Edits to a minibinder against ZapA

The target is cell division protein ZapA from Syntrophomonadaceae.

Target sequence: MDRKSSQNINKVAVEIFNQVYIVKGTENIEYIEMLAAYVDRRMRMIEQRNHSLSVTKVAVLTALNLADEMNKLQEDYDDLVKALEEEKRNRTV

Starting binder: SPEDDELRRLAQILAETAIRLGKKNGSPEMRDLKLAALIAVEIRKAALNGGAKDPGDEIDLDALVRLIQ

Every structure and binding outcome here is a computed prediction, not a measurement.

(1) Q: The binder's loop residue D57 makes a backbone hydrogen bond with target I22. How does D57P look for binding?

A: Promising: predicted binding improves, and this design becomes the running best. P57 keeps the bond and rests against target Y21, while binder P55 meets target I22. The proline ring probably offers the tyrosine a better nonpolar surface than aspartate does.

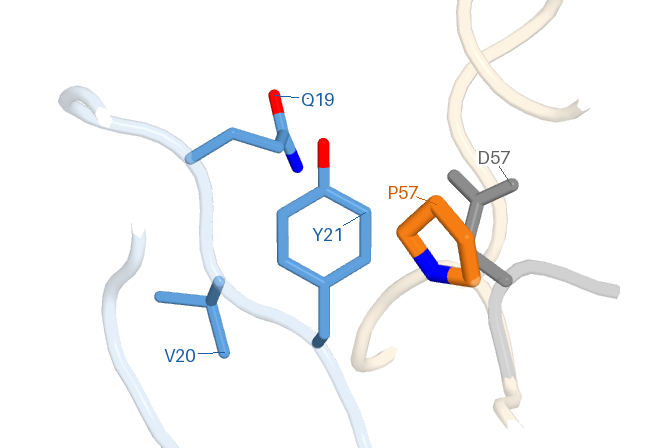
D57P beside target Q19, V20 and Y21, with the old side chain gray, the new one orange and target residues blue. Here and below, any dashes link polar atoms that lie close in one sampled model; a bond that most other predictions lack is treated as absent in the text.

(2) Q: R44, in the binder's second helix, lies against target T56 and V60. Does R44F compromise binding?

A: No, modelled binding is intact, and the running best stands. F44 touches the same pair, suggesting that this spot needs nonpolar contact more than charge.

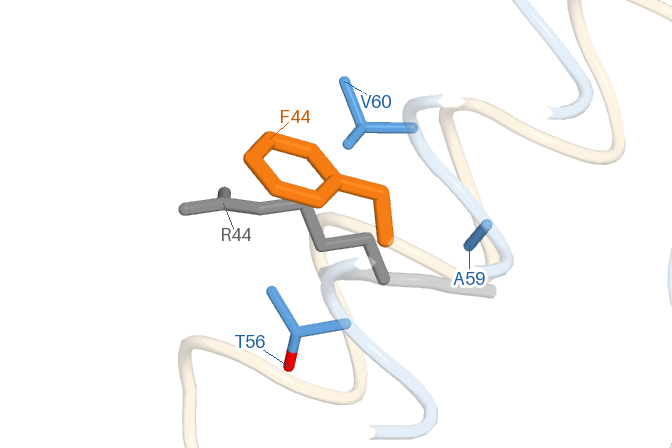
R44F beside target T56, A59 and V60.

(3) Q: Binder E3 has no steady partner, M30 touches target M70 and L73, and A36 touches target Y38. Is binding preserved, improved or reduced following E3M, M30H and A36V?

A: Greatly reduced, in the prediction, so the edits are dropped. Neither M3 nor H30 holds a contact, while V36 meets target Y38, V39 and L66. Losing methionine's hydrophobic contacts may hurt, as may crowding by the branched valine, but the effects are not separated.

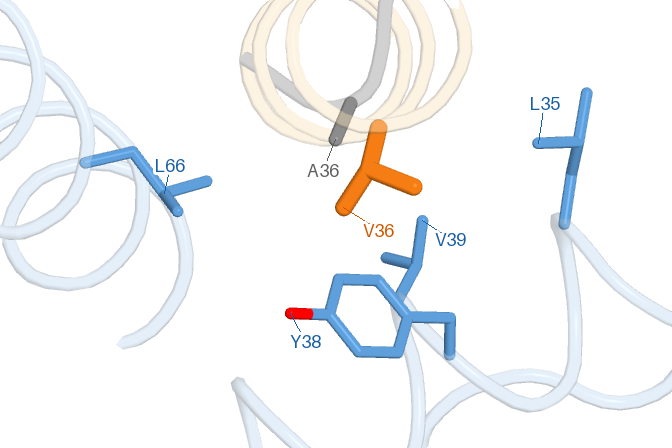
A36V among target L35, Y38, V39 and L66.

(4) Q: L14, in the binder's first helix, has no lasting target contact. In its second, A37 touches target L66, and R44 touches target T56 and V60. How do L14A, A37T and R44F look together?

A: Promising: computed binding improves, and all three enter the running best. A14 nestles against target A63 and L64, T37 meets target A63 and M70, and F44 keeps arginine's partners. Binder L10, T17 and L21 now reach target L64, A67 and N71, respectively, as though the first helix has settled closer. R44F alone changes little, so the gain probably involves one or both of the other edits.

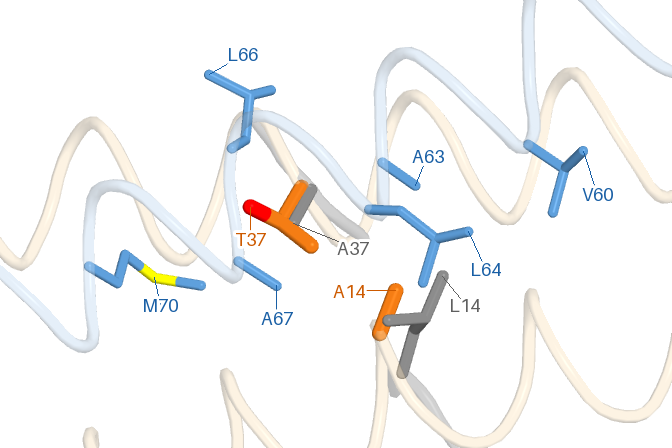
A37T and L14A beside target V60, A63, L64, L66, A67 and M70.

(5) Q: Binder I13 grazes target L64, and A18 touches target M70. Binder R31 forms a salt bridge with target E27 and a hydrogen bond with target Y31. Do I13V, A18V and R31K compromise binding?

A: No, predicted binding holds level, and the running best stays. V13 has no steady contact, V18 adds target A67, and K31 keeps only the salt bridge. These conservative edits may each matter little, or may offset one another.

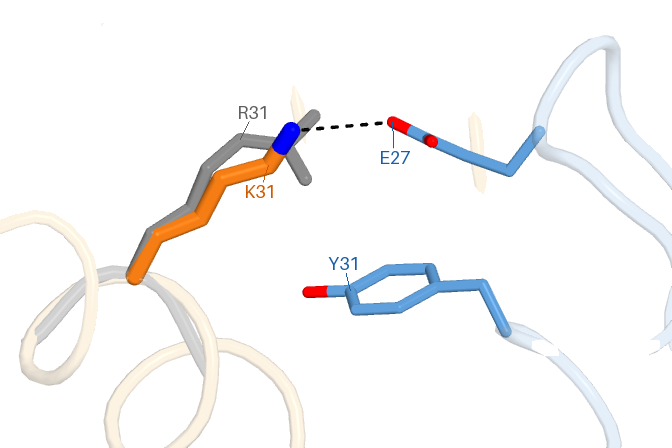
R31K beside target E27 and Y31.

(6) Q: The binder's loop residue A52 only brushes target Q19. Is binding preserved, improved or reduced following A52G?

A: Preserved, as modelled, and the edit is not kept. G52 makes no lasting contact, so the lost methyl group apparently contributes little.

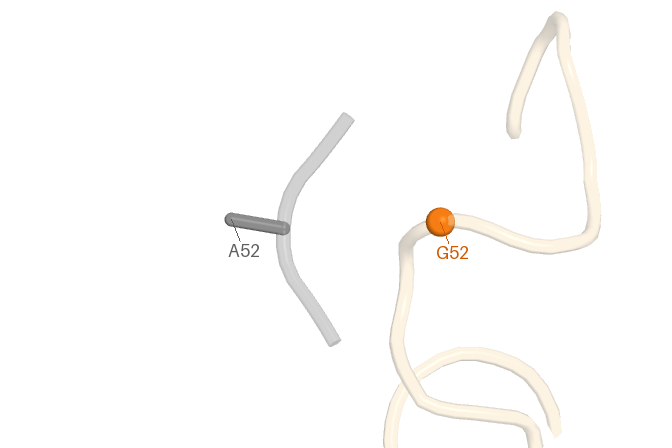
A52G, with the old binder overlaid on the new pose and no target residue near enough to draw.

(7) Q: Binder L10 touches target L64, and T37 touches target A63 and M70. E58, in the binder's strand, forms salt bridges with target K11 and K24 and lies against target I22 and K24. How do L10V, T37W and E58R look?

A: Poor; predicted binding deteriorates, and the design is set aside. V10 loses its contact, W37 adds target L66, and R58 puts a positive charge near target K11. Binder E3 and L7 also let go of target K57. Tryptophan may push the first helix away, though charge repulsion or the shorter valine could also contribute.

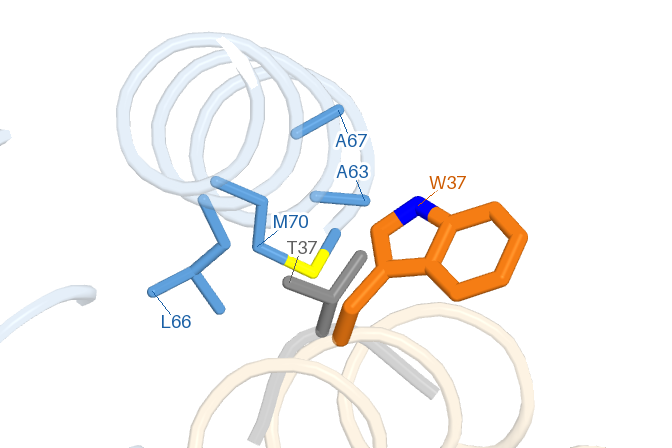
T37W among target A63, L66, A67 and M70.

(8) Q: Take binder E58 alone, with its salt bridges to target K11 and K24. Tell me if E58V compromises binding.

A: It doesn't; computed binding is about the same, and the running best keeps E58. V58 merely leans on target K24. The salt bridges seem dispensable, perhaps because water competes for these charges, so their loss alone is unlikely to explain the previous design.

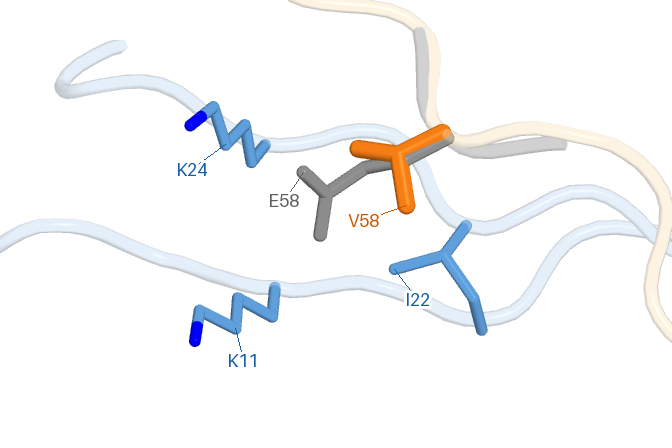
E58V beside target K11, I22 and K24.

(9) Q: Binder A11 grazes target V60, L21 lies against target M70, N71 and Q74, and P55 touches target I22. Is binding preserved, improved or reduced following A11Y, L21Q and P55H?

A: Reduced, by prediction, and none is carried forward. Y11 still only grazes its partner, Q21 trades leucine's packing for a hydrogen bond to target N71, and H55 has no steady contact. The new bond probably fails to repay the nonpolar contact lost in the helix and loop.

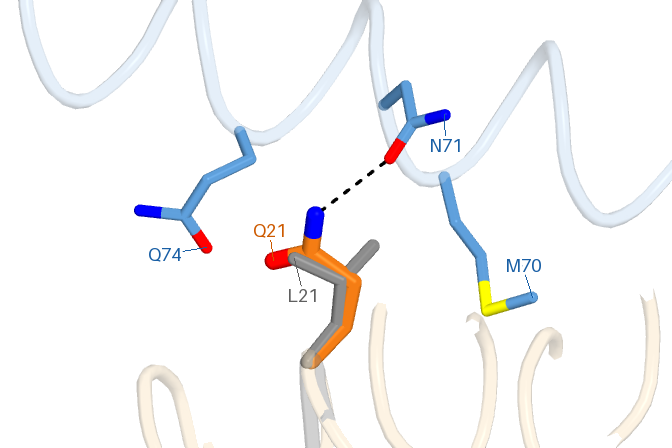
L21Q beside target M70, N71 and Q74.

(10) Q: Binder A40 sits against target A63, and A52 brushes target Q19. In the binder's strand, I59 touches target Y21 and V23 and pairs with the backbone of target I22 and K24. How do A40W, A52L and I59V look?

A: Very poor; modelled binding deteriorates sharply, and the edits are discarded. W40 meets target V39, A59, T62, A63 and L66, and L52 reaches target Q19 and Y21. V59 keeps the backbone bonds but loses target Y21. The first helix's contacts also shift, suggesting that tryptophan is too bulky here, although its effect is not isolated. More contacts need not mean a better fit.

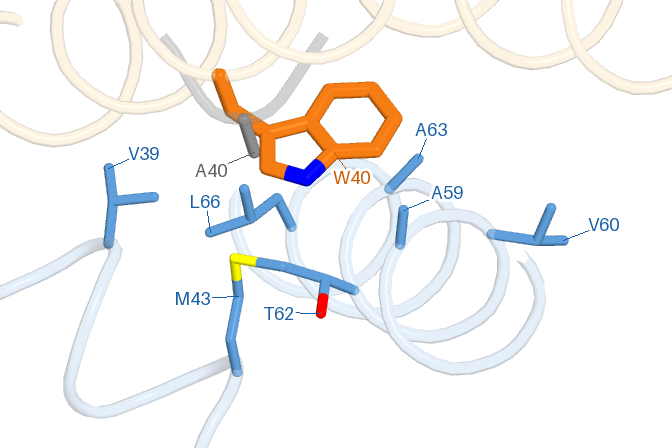
A40W among target V39, M43, A59, V60, T62, A63 and L66.

(11) Q: The binder's loop residue K53 has a backbone hydrogen bond to target Q19. Does K53G compromise binding?

A: No, binding is predicted to be intact, and the running best is unchanged. G53 loses that bond, while binder P57 regains a backbone bond to target I22 that lapses in design 4. The loop seems able to exchange such bonds at little cost.

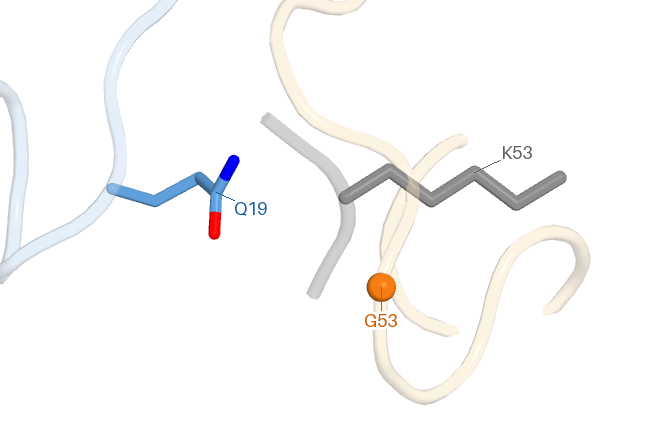
K53G beside target Q19.

(12) Q: Binder E3 forms a salt bridge with target K57, L33 touches target Y38, E69 and M70, and P57 rests on target Y21. Is binding preserved, improved or reduced following E3D, L33I and P57K?

A: Reduced, as computed, so the running best stands. The shorter D3 loses the bridge, and I33 touches target L66 and M70. The binder's new K57 still meets target Y21 and bonds to the backbone of target I22. The lost bridge, isoleucine's different branching or a looser loop could each be responsible.

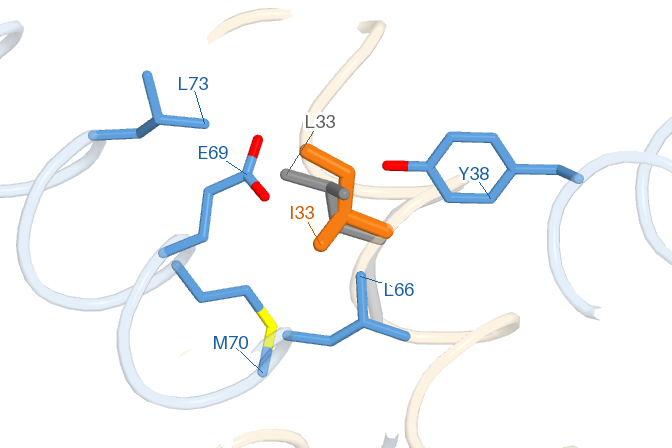
L33I among target Y38, L66, E69, M70 and L73.

(13) Q: Stay with binder L33 and its target partners Y38, E69 and M70. How does L33H look for binding?

A: Unremarkable, with predicted binding unchanged, and leucine stays. H33 touches only target M70, so the other two contacts appear inessential.

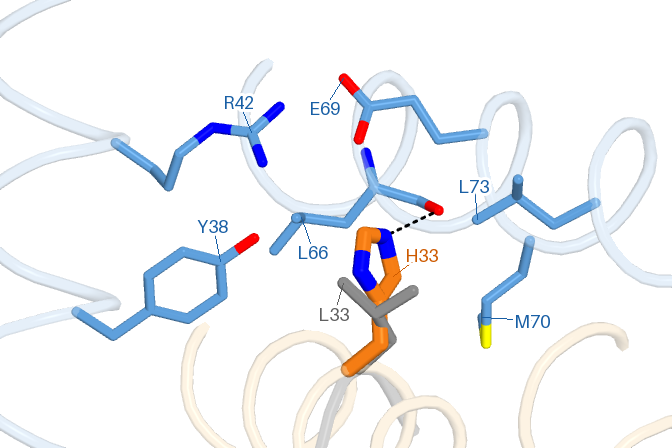
L33H among target Y38, R42, L66, E69, M70 and L73.

(14) Q: K34, in the binder's second helix, lies against target M70. Tell me if K34A compromises binding.

A: It doesn't; it strengthens predicted binding, and this design becomes the running best. A34 still touches target M70, which binder T37 now leaves, and the loop exchanges some backbone bonds. The contacts do not explain the gain, though a small neutral residue may suit the hydrophobic methionine better than a long charged one.

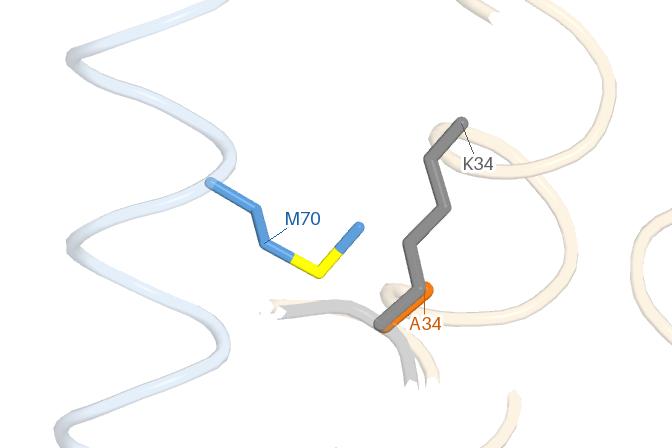
K34A beside target M70.

(15) Q: Binder A14 touches target A63 and L64, A18 grazes target M70, and L48 rests on target T56. Is binding preserved, improved or reduced following A14F, A18M and L48S?

A: Reduced, in the prediction, and the edits are dropped. F14 adds target V60, M18 lies against target A67 and M70, and S48 scarcely reaches target T56. Binder L7, L10 and T17 lose contacts. Added bulk may unseat the first helix, or serine may give up useful packing.

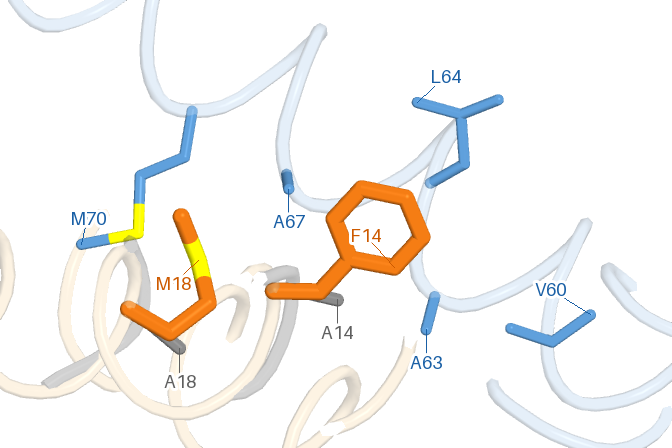
A14F and A18M beside target V60, A63, L64, A67 and M70.

(16) Q: With binder A14 against target A63 and L64, how does A14F look alone?

A: Unremarkable: modelled binding is about the same, and the running best keeps alanine. F14 adds target V60 and A67, while binder L10 loses target L64. This position apparently accepts a large ring, so the previous loss probably involves A18M or L48S, and small size alone cannot be assumed to explain design 4.

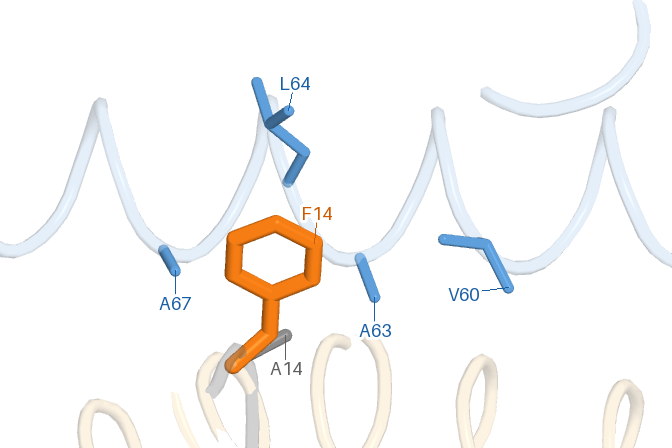
A14F beside target V60, A63, L64 and A67.

The best overall is design 14, which carries L14A, K34A, A37T, R44F and D57P. It ranks far above the start, with a confidently predicted interface.

Final binder: SPEDDELRRLAQIAAETAIRLGKKNGSPEMRDLALATLIAVEIFKAALNGGAKDPGPEIDLDALVRLIQ

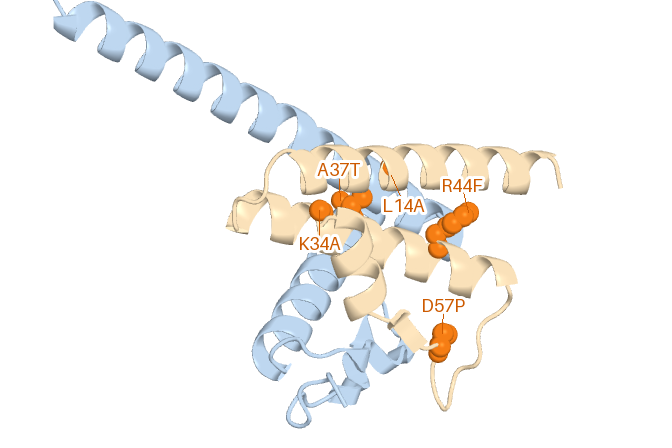
The final complex, with the target pale blue, the binder pale orange and side chains that differ from the start as orange spheres.

What does ZapA want from a binder? The predictions favor a largely nonpolar helical face beside a paired strand. Binder L35, A36, I39 and I43 cover the target patch around Y31, L35, Y38, V39 and M43, while binder L10, A14, T17, L21 and M30 follow the target helix from A63 to Q74. Binder P57, I59 and L61 make backbone bonds with target I22 and K24.

The clearest preferences, each shown by a single edit, are proline at binder position 57 and alanine over lysine at 34. Alanine at 14 and threonine at 37 are supported only as part of a group. Positions 14 and 44 accept phenylalanine, 33 histidine, 58 valine, and 52 or 53 glycine.

The cautions all come from combined edits and are less certain. The predictions favor keeping binder positions 36, 37 and 40 small, keeping hydrophobic side chains at 21, 30 and 48, and avoiding a positive charge at 58 beside target K11.